# Nanobody variants against a Tat pathway signal sequence domain protein

The target is a Tat pathway signal sequence domain protein from Streptomycetaceae.

Target sequence: MSRNRARLAAAGAAVALAVTGASGVAVADTAPAAPTGSAVVHENTTFLKDSAVNGLVVIPLPSATPSYDGTAGFSATFPVAGGSVNLPAYYGNVQLGGGLLFINVFTGKSAVFKQLAFSADTWQLTGVPVDGTAPVALLDPAGATTVNRAGTTQTLSAADLQVDAEGAQYVDAKLNTSFFKAGQSVGSFSLTFTAGS

Starting nanobody, numbered sequentially along the chain: EVQLVESGGGVVQPGGSLRLSCAASGFTVSDYVSYWYRQAAGIERELIASIRNEDAPYYVDSVKGRFTISRDNSENTMYLQMNSLRAEDTGLYYCASGKKPKRSTPDEKSYWGQGTLVTVSS

Here is the predicted structure of the unmutated complex.
């Protein structure tokens, strides 16, 4: 957390350097190129069917996009929006665009998460509720997992994606349901992260 | 008290093999990500292998197919099997553990061994 603020402060000093009072060193204002890539959740049919029967709808919000493929089924793609990660070393954070909207049509209750992220420190997908300030752990990549690096591109593939205990408790309470449970499989997960140049 | 202790380094000819061991105490090795790092003289320490749970291990390209990271949870020990050794594999080898499988404290704690020297020379 403080590391990210320090890095932002260093980038923020770019404005002060643009004032030309920058002494120094090749600390010229060079905003690093933004990282690129995407996180993809491939949704399993059982979870989708069970959630629908229980009146639950989960909708990815812009800039995330849903899609359907006749062979692979439904998926949601969340663009990489920032961050710095070393997946082979299991640390760092990837910021994701979009959001998640949860609706319980039986109770009329809803929950919205923004500021989605993948934490390699804790191996969790997190989101911040729009009515809160702290991240909630939502999903845990699980099952057979492969991490690779090729040049500036890192990839993660996890055969399973499970509801985190914190997310289950939070969303169940918010939606007035008991549907979500820790360890409940929602599908599989992949992430591609390419560092900016 | 937390300790990681490497052993198994030594002098070996090119093409030879060594098996490094890293015995852990004060924590359970399988609760953490296990790492092997290598440091050649005058060069930054580099990650060469890592393993989390029973997932497929990661290897840096220069050691893929030659090195194997593994763990024996009953002995609370991690290993690096090094085959087909080359002169450029010479260096200090460090084991490390980090707490990475789930969200925990905000502090990133890593535990490091002291290093064991591997020399590949004819």

All structures and outcomes described here are computed predictions, not laboratory measurements.

## Trial 1

Q: What happens when Asp55Asn removes a negative charge from the binder's CDR2?

A: The swap is predicted to impair binding. Neither the starting design nor the variant can be placed reliably on the target, so contacts cannot explain why. The start remains the baseline, the best design so far.

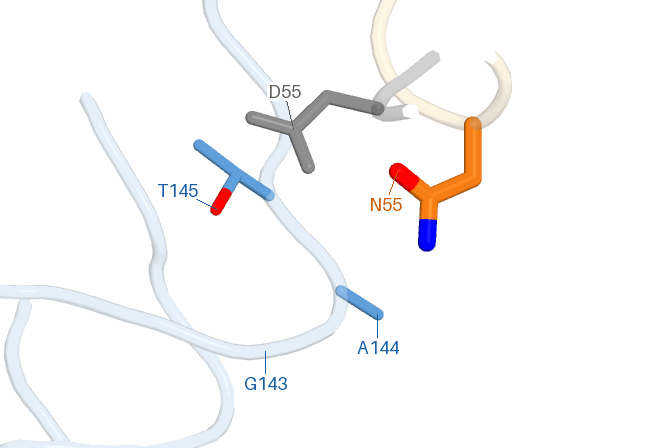
Asp55Asn near target Gly143, Ala144 and Thr145, with the old side chain gray, the new one orange and target residues blue. These views use one predicted model apiece and draw its polar contacts as dashes; only those that persist from model to model count as bonds in the text.

## Trial 2

Q: How does the binder fare with Tyr35Glu in CDR1 plus Lys102Arg and Arg103His in CDR3?

A: Together they are predicted to impair binding, and none is kept. An aromatic ring gives way to an acid and two basic residues change, but with no trustworthy pose and no separation of the swaps, the cause is unclear.

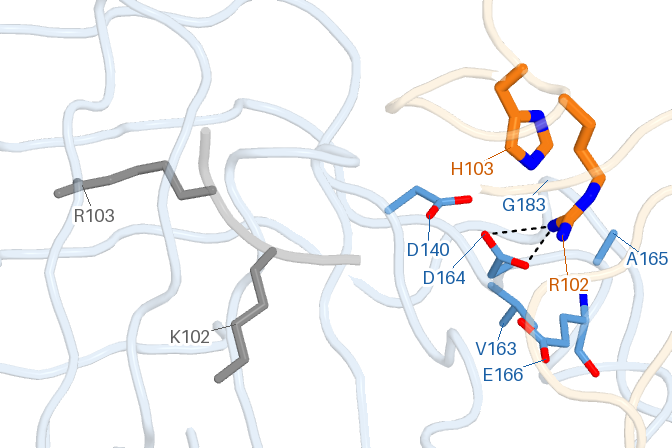
Arg103His and Lys102Arg near target Asp140, Asp164 and Glu166, with the old binder laid onto the new pose.

## Trial 3

Q: Lys100Tyr trades a flexible, charged side chain in CDR3 for an aromatic one. What follows?

A: Predicted binding is impaired, so Lys100 stays. The binder's placement is uncertain with either residue.

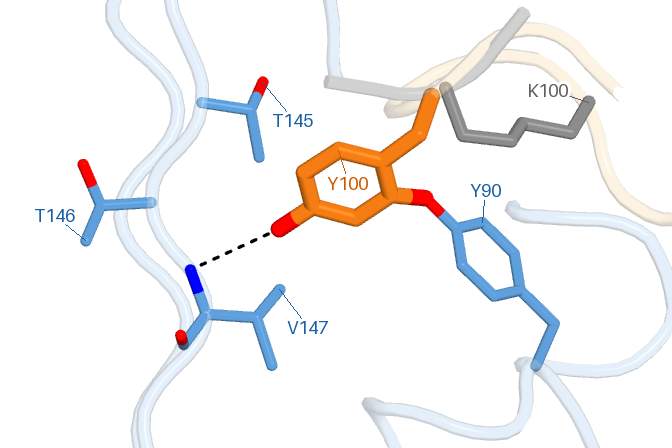
Lys100Tyr near target Tyr90, Thr145, Thr146 and Val147, with the old binder superimposed on the new pose.

## Trial 4

Q: What does the added bulk of Val33Tyr do in CDR1?

A: It is expected to impair binding, and Val33 is retained. Tyrosine may be too large here, though there is no dependable pose to confirm that.

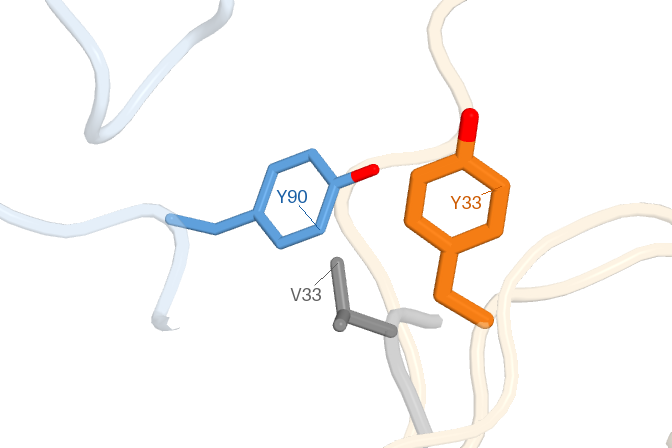
Val33Tyr beside target Tyr90.

## Trial 5

Q: What comes of combining Tyr35Val, Tyr58Lys and Lys100Val, one in each CDR?

A: The prediction is impaired binding, leaving the baseline unchanged. The binder gives up two aromatic rings, but its position on the target remains unresolved, and no single swap can be blamed.

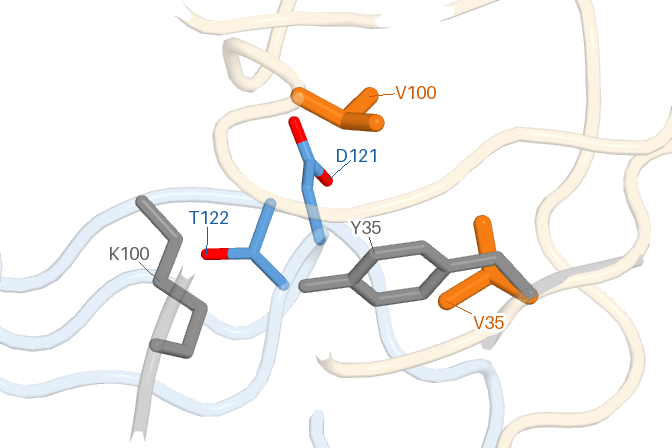
Lys100Val and Tyr35Val near target Asp121 and Thr122, with the old binder laid onto the new pose.

## Trial 6

Q: How does Arg52Pro in CDR2 compare with the baseline?

A: Proline is predicted to impair binding and is set aside. It removes a charge and restricts the backbone. Either could matter, but neither design docks convincingly enough to tell.

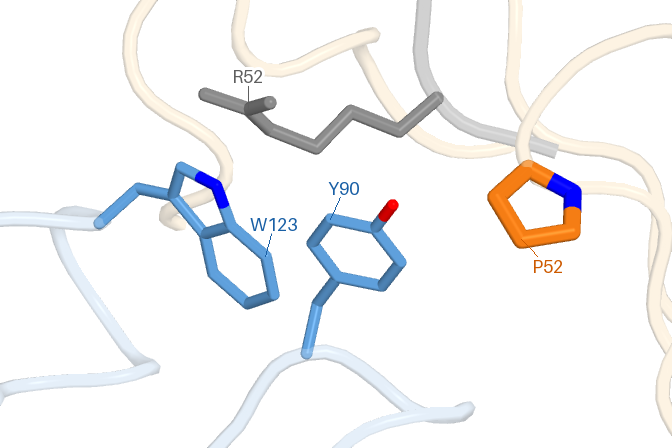
Arg52Pro beside target Tyr90 and Trp123.

## Trial 7

Q: What is the effect of Pro57Thr in CDR2 with Ser104Pro and Glu108Ile in CDR3?

A: The combination is predicted to improve binding greatly, and all three swaps enter the baseline. The binder, previously hard to place, now takes a well-defined pose.

The backbone of its Thr57 hydrogen-bonds to the backbone of target Thr145 and Val147, both in a strand. Proline has no amide hydrogen to donate, so replacing it plausibly lets CDR2 pair with that strand. Binder Ile108 rests against target Tyr91, an aromatic neighbor that may suit a hydrocarbon better than an acid. Binder Pro104 only grazes target Ser119, Asp121 and Thr122. Because the swaps arrive together, the gain belongs to the set.

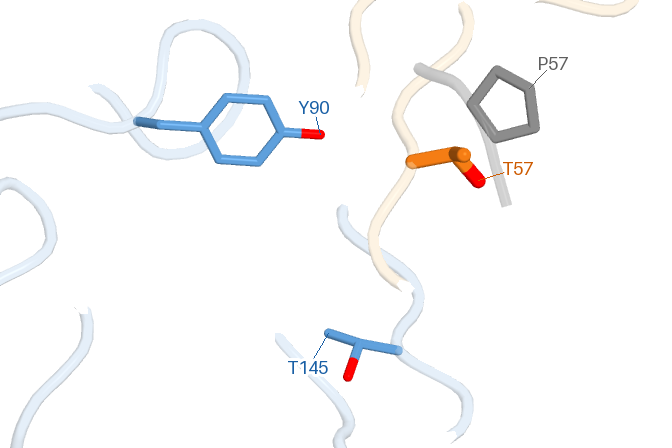
Pro57Thr beside target Tyr90 and Thr145.

## Trial 8

Q: Gly98Ser adds a small polar side chain to CDR3. How does the design respond?

A: Predicted binding improves, and Ser98 joins the baseline. The contacts do not explain this: neither residue touches the target consistently, and the backbone of binder Tyr58 loses a hydrogen bond to target Tyr90. Serine allows fewer backbone conformations than glycine, so it may steady the loop.

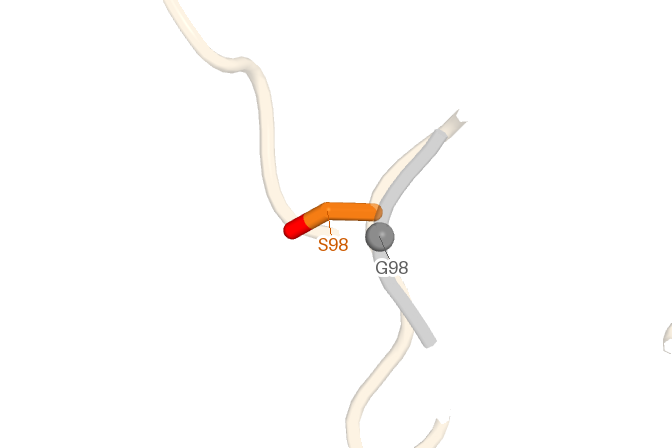
Gly98Ser, with no target residue near enough to be drawn.

## Trial 9

Q: What happens when Arg52Tyr puts an aromatic ring into CDR2?

A: This is predicted to impair binding, so Arg52 stays. Both residues lie against target Tyr90 and Trp123, but only arginine also hydrogen-bonds to the backbone of target Asp121. The site seems to reward a long side chain that packs against the rings while its tip reaches a carbonyl.

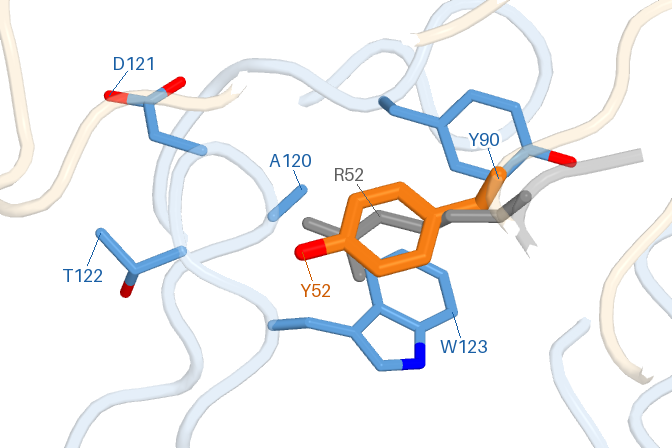
Arg52Tyr among target Tyr90, Ala120, Asp121, Thr122 and Trp123.

## Trial 10

Q: What does Pro101His do in CDR3?

A: Predicted binding is about the same, and the baseline keeps Pro101. Histidine preserves proline's contact with target Asp121 and adds a hydrogen bond to it. The backbones of binder Thr105 and Pro106 also gain hydrogen bonds to target Tyr91. These bonds may merely offset the cost of displacing water or losing proline's rigidity.

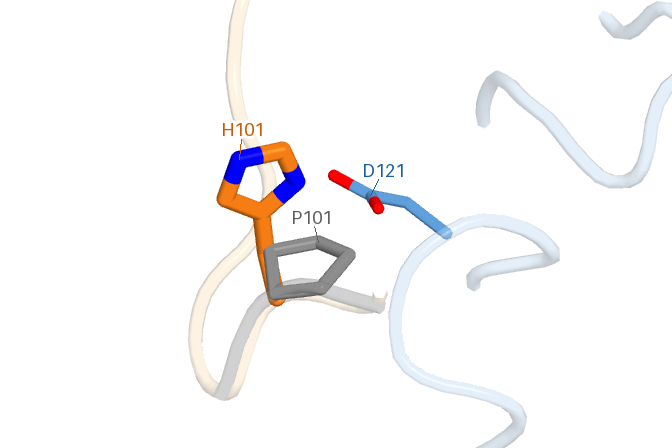
Pro101His beside target Asp121.

## Trial 11

Q: Tyr35Leu makes a CDR1 side chain aliphatic. What is the result?

A: The swap is predicted to impair binding severely and is dropped. Leucine still touches target Ala89, in a helix, but cannot make tyrosine's hydrogen bond to that residue's backbone. A precisely placed hydroxyl therefore looks important, although the ring's shape may also contribute.

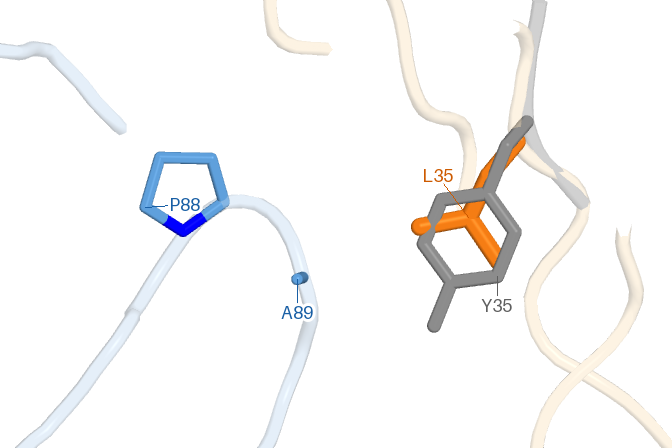
Tyr35Leu beside target Pro88 and Ala89.

## Trial 12

Q: How do Val33Gly and Tyr35Phe in CDR1 fare alongside Arg52Trp in CDR2?

A: They are predicted to impair binding sharply, so the baseline stands. The variant no longer has a reliable pose. Glycine removes the side chain that met target Tyr90, phenylalanine lacks the hydroxyl for target Ala89, and tryptophan replaces the arginine that reached target Asp121. This fits the earlier single swaps at binder positions 35 and 52, but each swap's share is unknown.

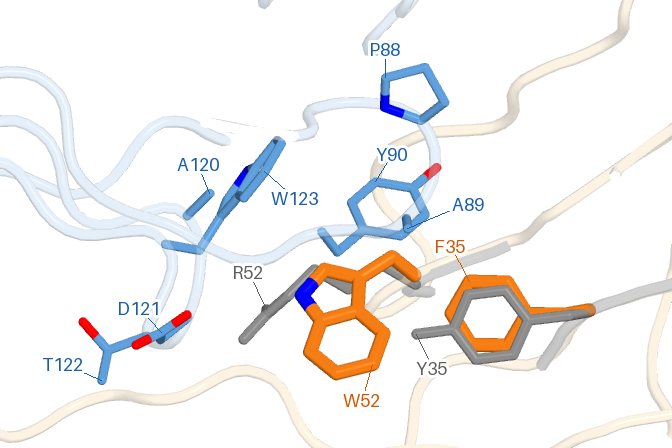
Arg52Trp and Tyr35Phe near target Ala89, Tyr90, Asp121 and Trp123, with the variant laid onto the earlier design's pose.

## Trial 13

Q: What follows from the larger, branched side chain of Ala56Thr in CDR2?

A: Threonine is predicted to improve binding and is carried forward. Like alanine, it contacts target Thr145 and hydrogen-bonds through its own backbone to target Tyr90. It also reaches target Trp123, which suggests that the extra bulk fills spare room beside that ring.

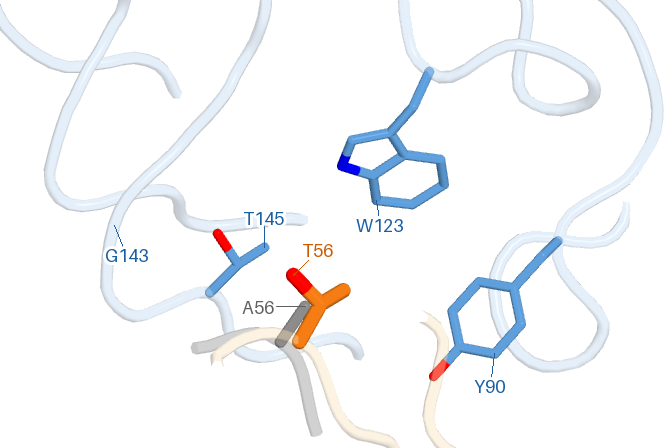
Ala56Thr among target Tyr90, Trp123, Gly143 and Thr145.

## Trial 14

Q: What happens with Tyr58Val in CDR2 plus Lys102Thr and Pro106Glu in CDR3?

A: Modelled binding is greatly impaired, and all three are discarded. The binder's placement becomes uncertain. In the baseline, its Tyr58 lies against target Pro88, Val147 and Asn148, whereas its Lys102 only brushes target Thr122 and its Pro106 makes no lasting contact. Losing the ring is a plausible cause, though changes to CDR3's shape or charge could also matter.

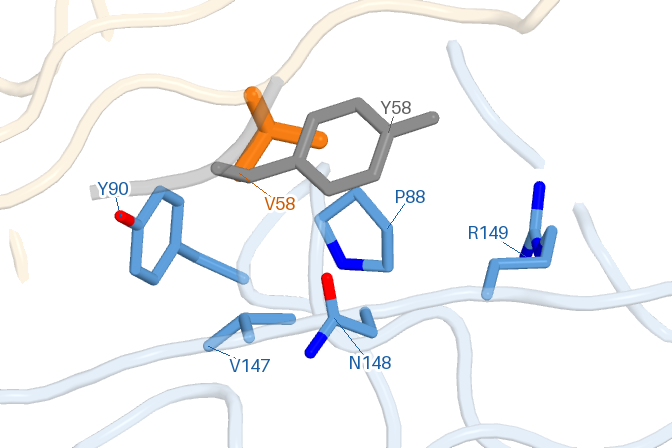
Tyr58Val near target Pro88, Tyr90, Val147, Asn148 and Arg149.

## Trial 15

Q: How does Tyr58Ile in CDR2 fare with Ser98Gln and Pro104Leu in CDR3?

A: A large impairment of binding is predicted, so the baseline holds. Again no dependable pose emerges. Isoleucine is hydrophobic but may not cover the surface that tyrosine's flat ring does. However, the binder also loses Pro104, which sits against target Thr122, and Ser98, which helps without steady target contact, so the cause is not isolated.

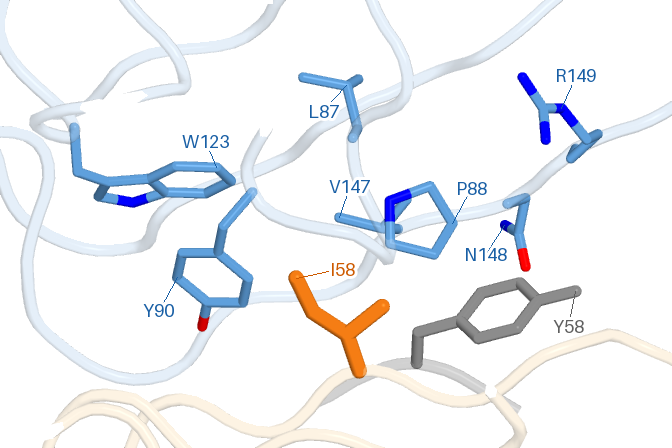
Tyr58Ile near target Pro88, Tyr90, Trp123, Val147 and Asn148.

## Trial 16

Q: What does Arg103His in CDR3 do on its own?

A: It leaves predicted binding essentially unchanged, and Arg103 is kept. Either side chain only skims target Thr122, which probably explains the tolerance.

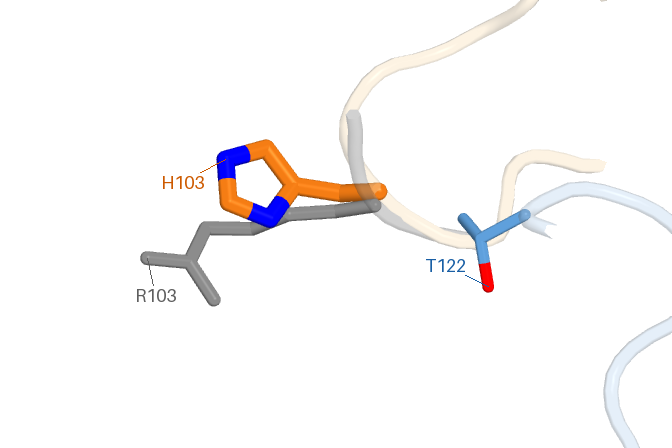
Arg103His beside target Thr122.

## What this target wants from a binder

The best design is the baseline from trial 13, carrying Ala56Thr, Pro57Thr, Gly98Ser, Ser104Pro and Glu108Ile. Its modelled interface is confident, and it is predicted to bind far better than the start.

Final sequence: EVQLVESGGGVVQPGGSLRLSCAASGFTVSDYVSYWYRQAAGIERELIASIRNEDTTYYVDSVKGRFTISRDNSENTMYLQMNSLRAEDTGLYYCASSKKPKRPTPDIKSYWGQGTLVTVSS

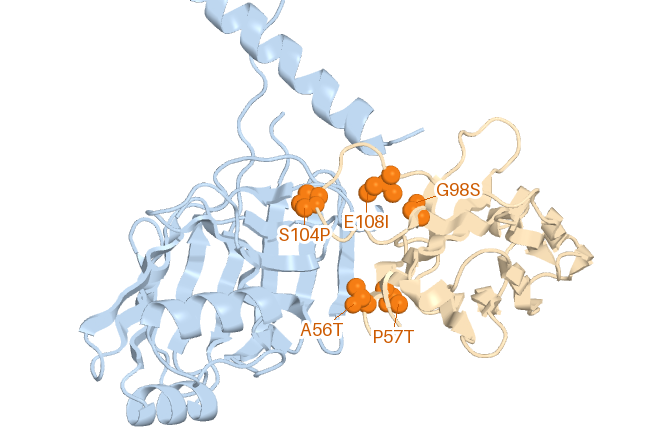
The whole final complex, with the target pale blue, the binder pale orange and side chains that differ from the start as orange spheres.

The predictions favor a CDR2 that pairs with the target's strand. Binder Asp55 and Thr57 bond backbone to backbone with target Thr145, and Thr57 also with target Val147. Between them, threonine is preferred to alanine at binder position 56, where it reaches target Trp123.

They also favor packing combined with hydrogen bonds around target Pro88, Ala89 and Tyr90. Binder Tyr35 and Arg52 have the clearest support, each pairing a broad surface with a donor for the target's backbone. Binder Ser50 adds further hydrogen bonds, compact Val33 and framework Leu47 supply hydrophobic contact, and aromatic Tyr58 bridges the target's helix and strand. Framework Lys64 of the binder bonds to target Asn148, though it, Leu47 and Ser50 are never varied.

In CDR3, Pro101, Pro104 and the backbone of Thr105 meet the target loop containing Asp121 and Thr122. Serine is favored over glycine at binder position 98, and histidine is tolerated at 101 or 103 without benefit.

The predictions argue against leucine at binder position 35 and tyrosine at 52. With less structural support, they also disfavor proline at 52, tyrosine at 33 and asparagine at 55. Proline at 57 and loss of the ring at 58 look best avoided too, although that evidence comes only from combined swaps.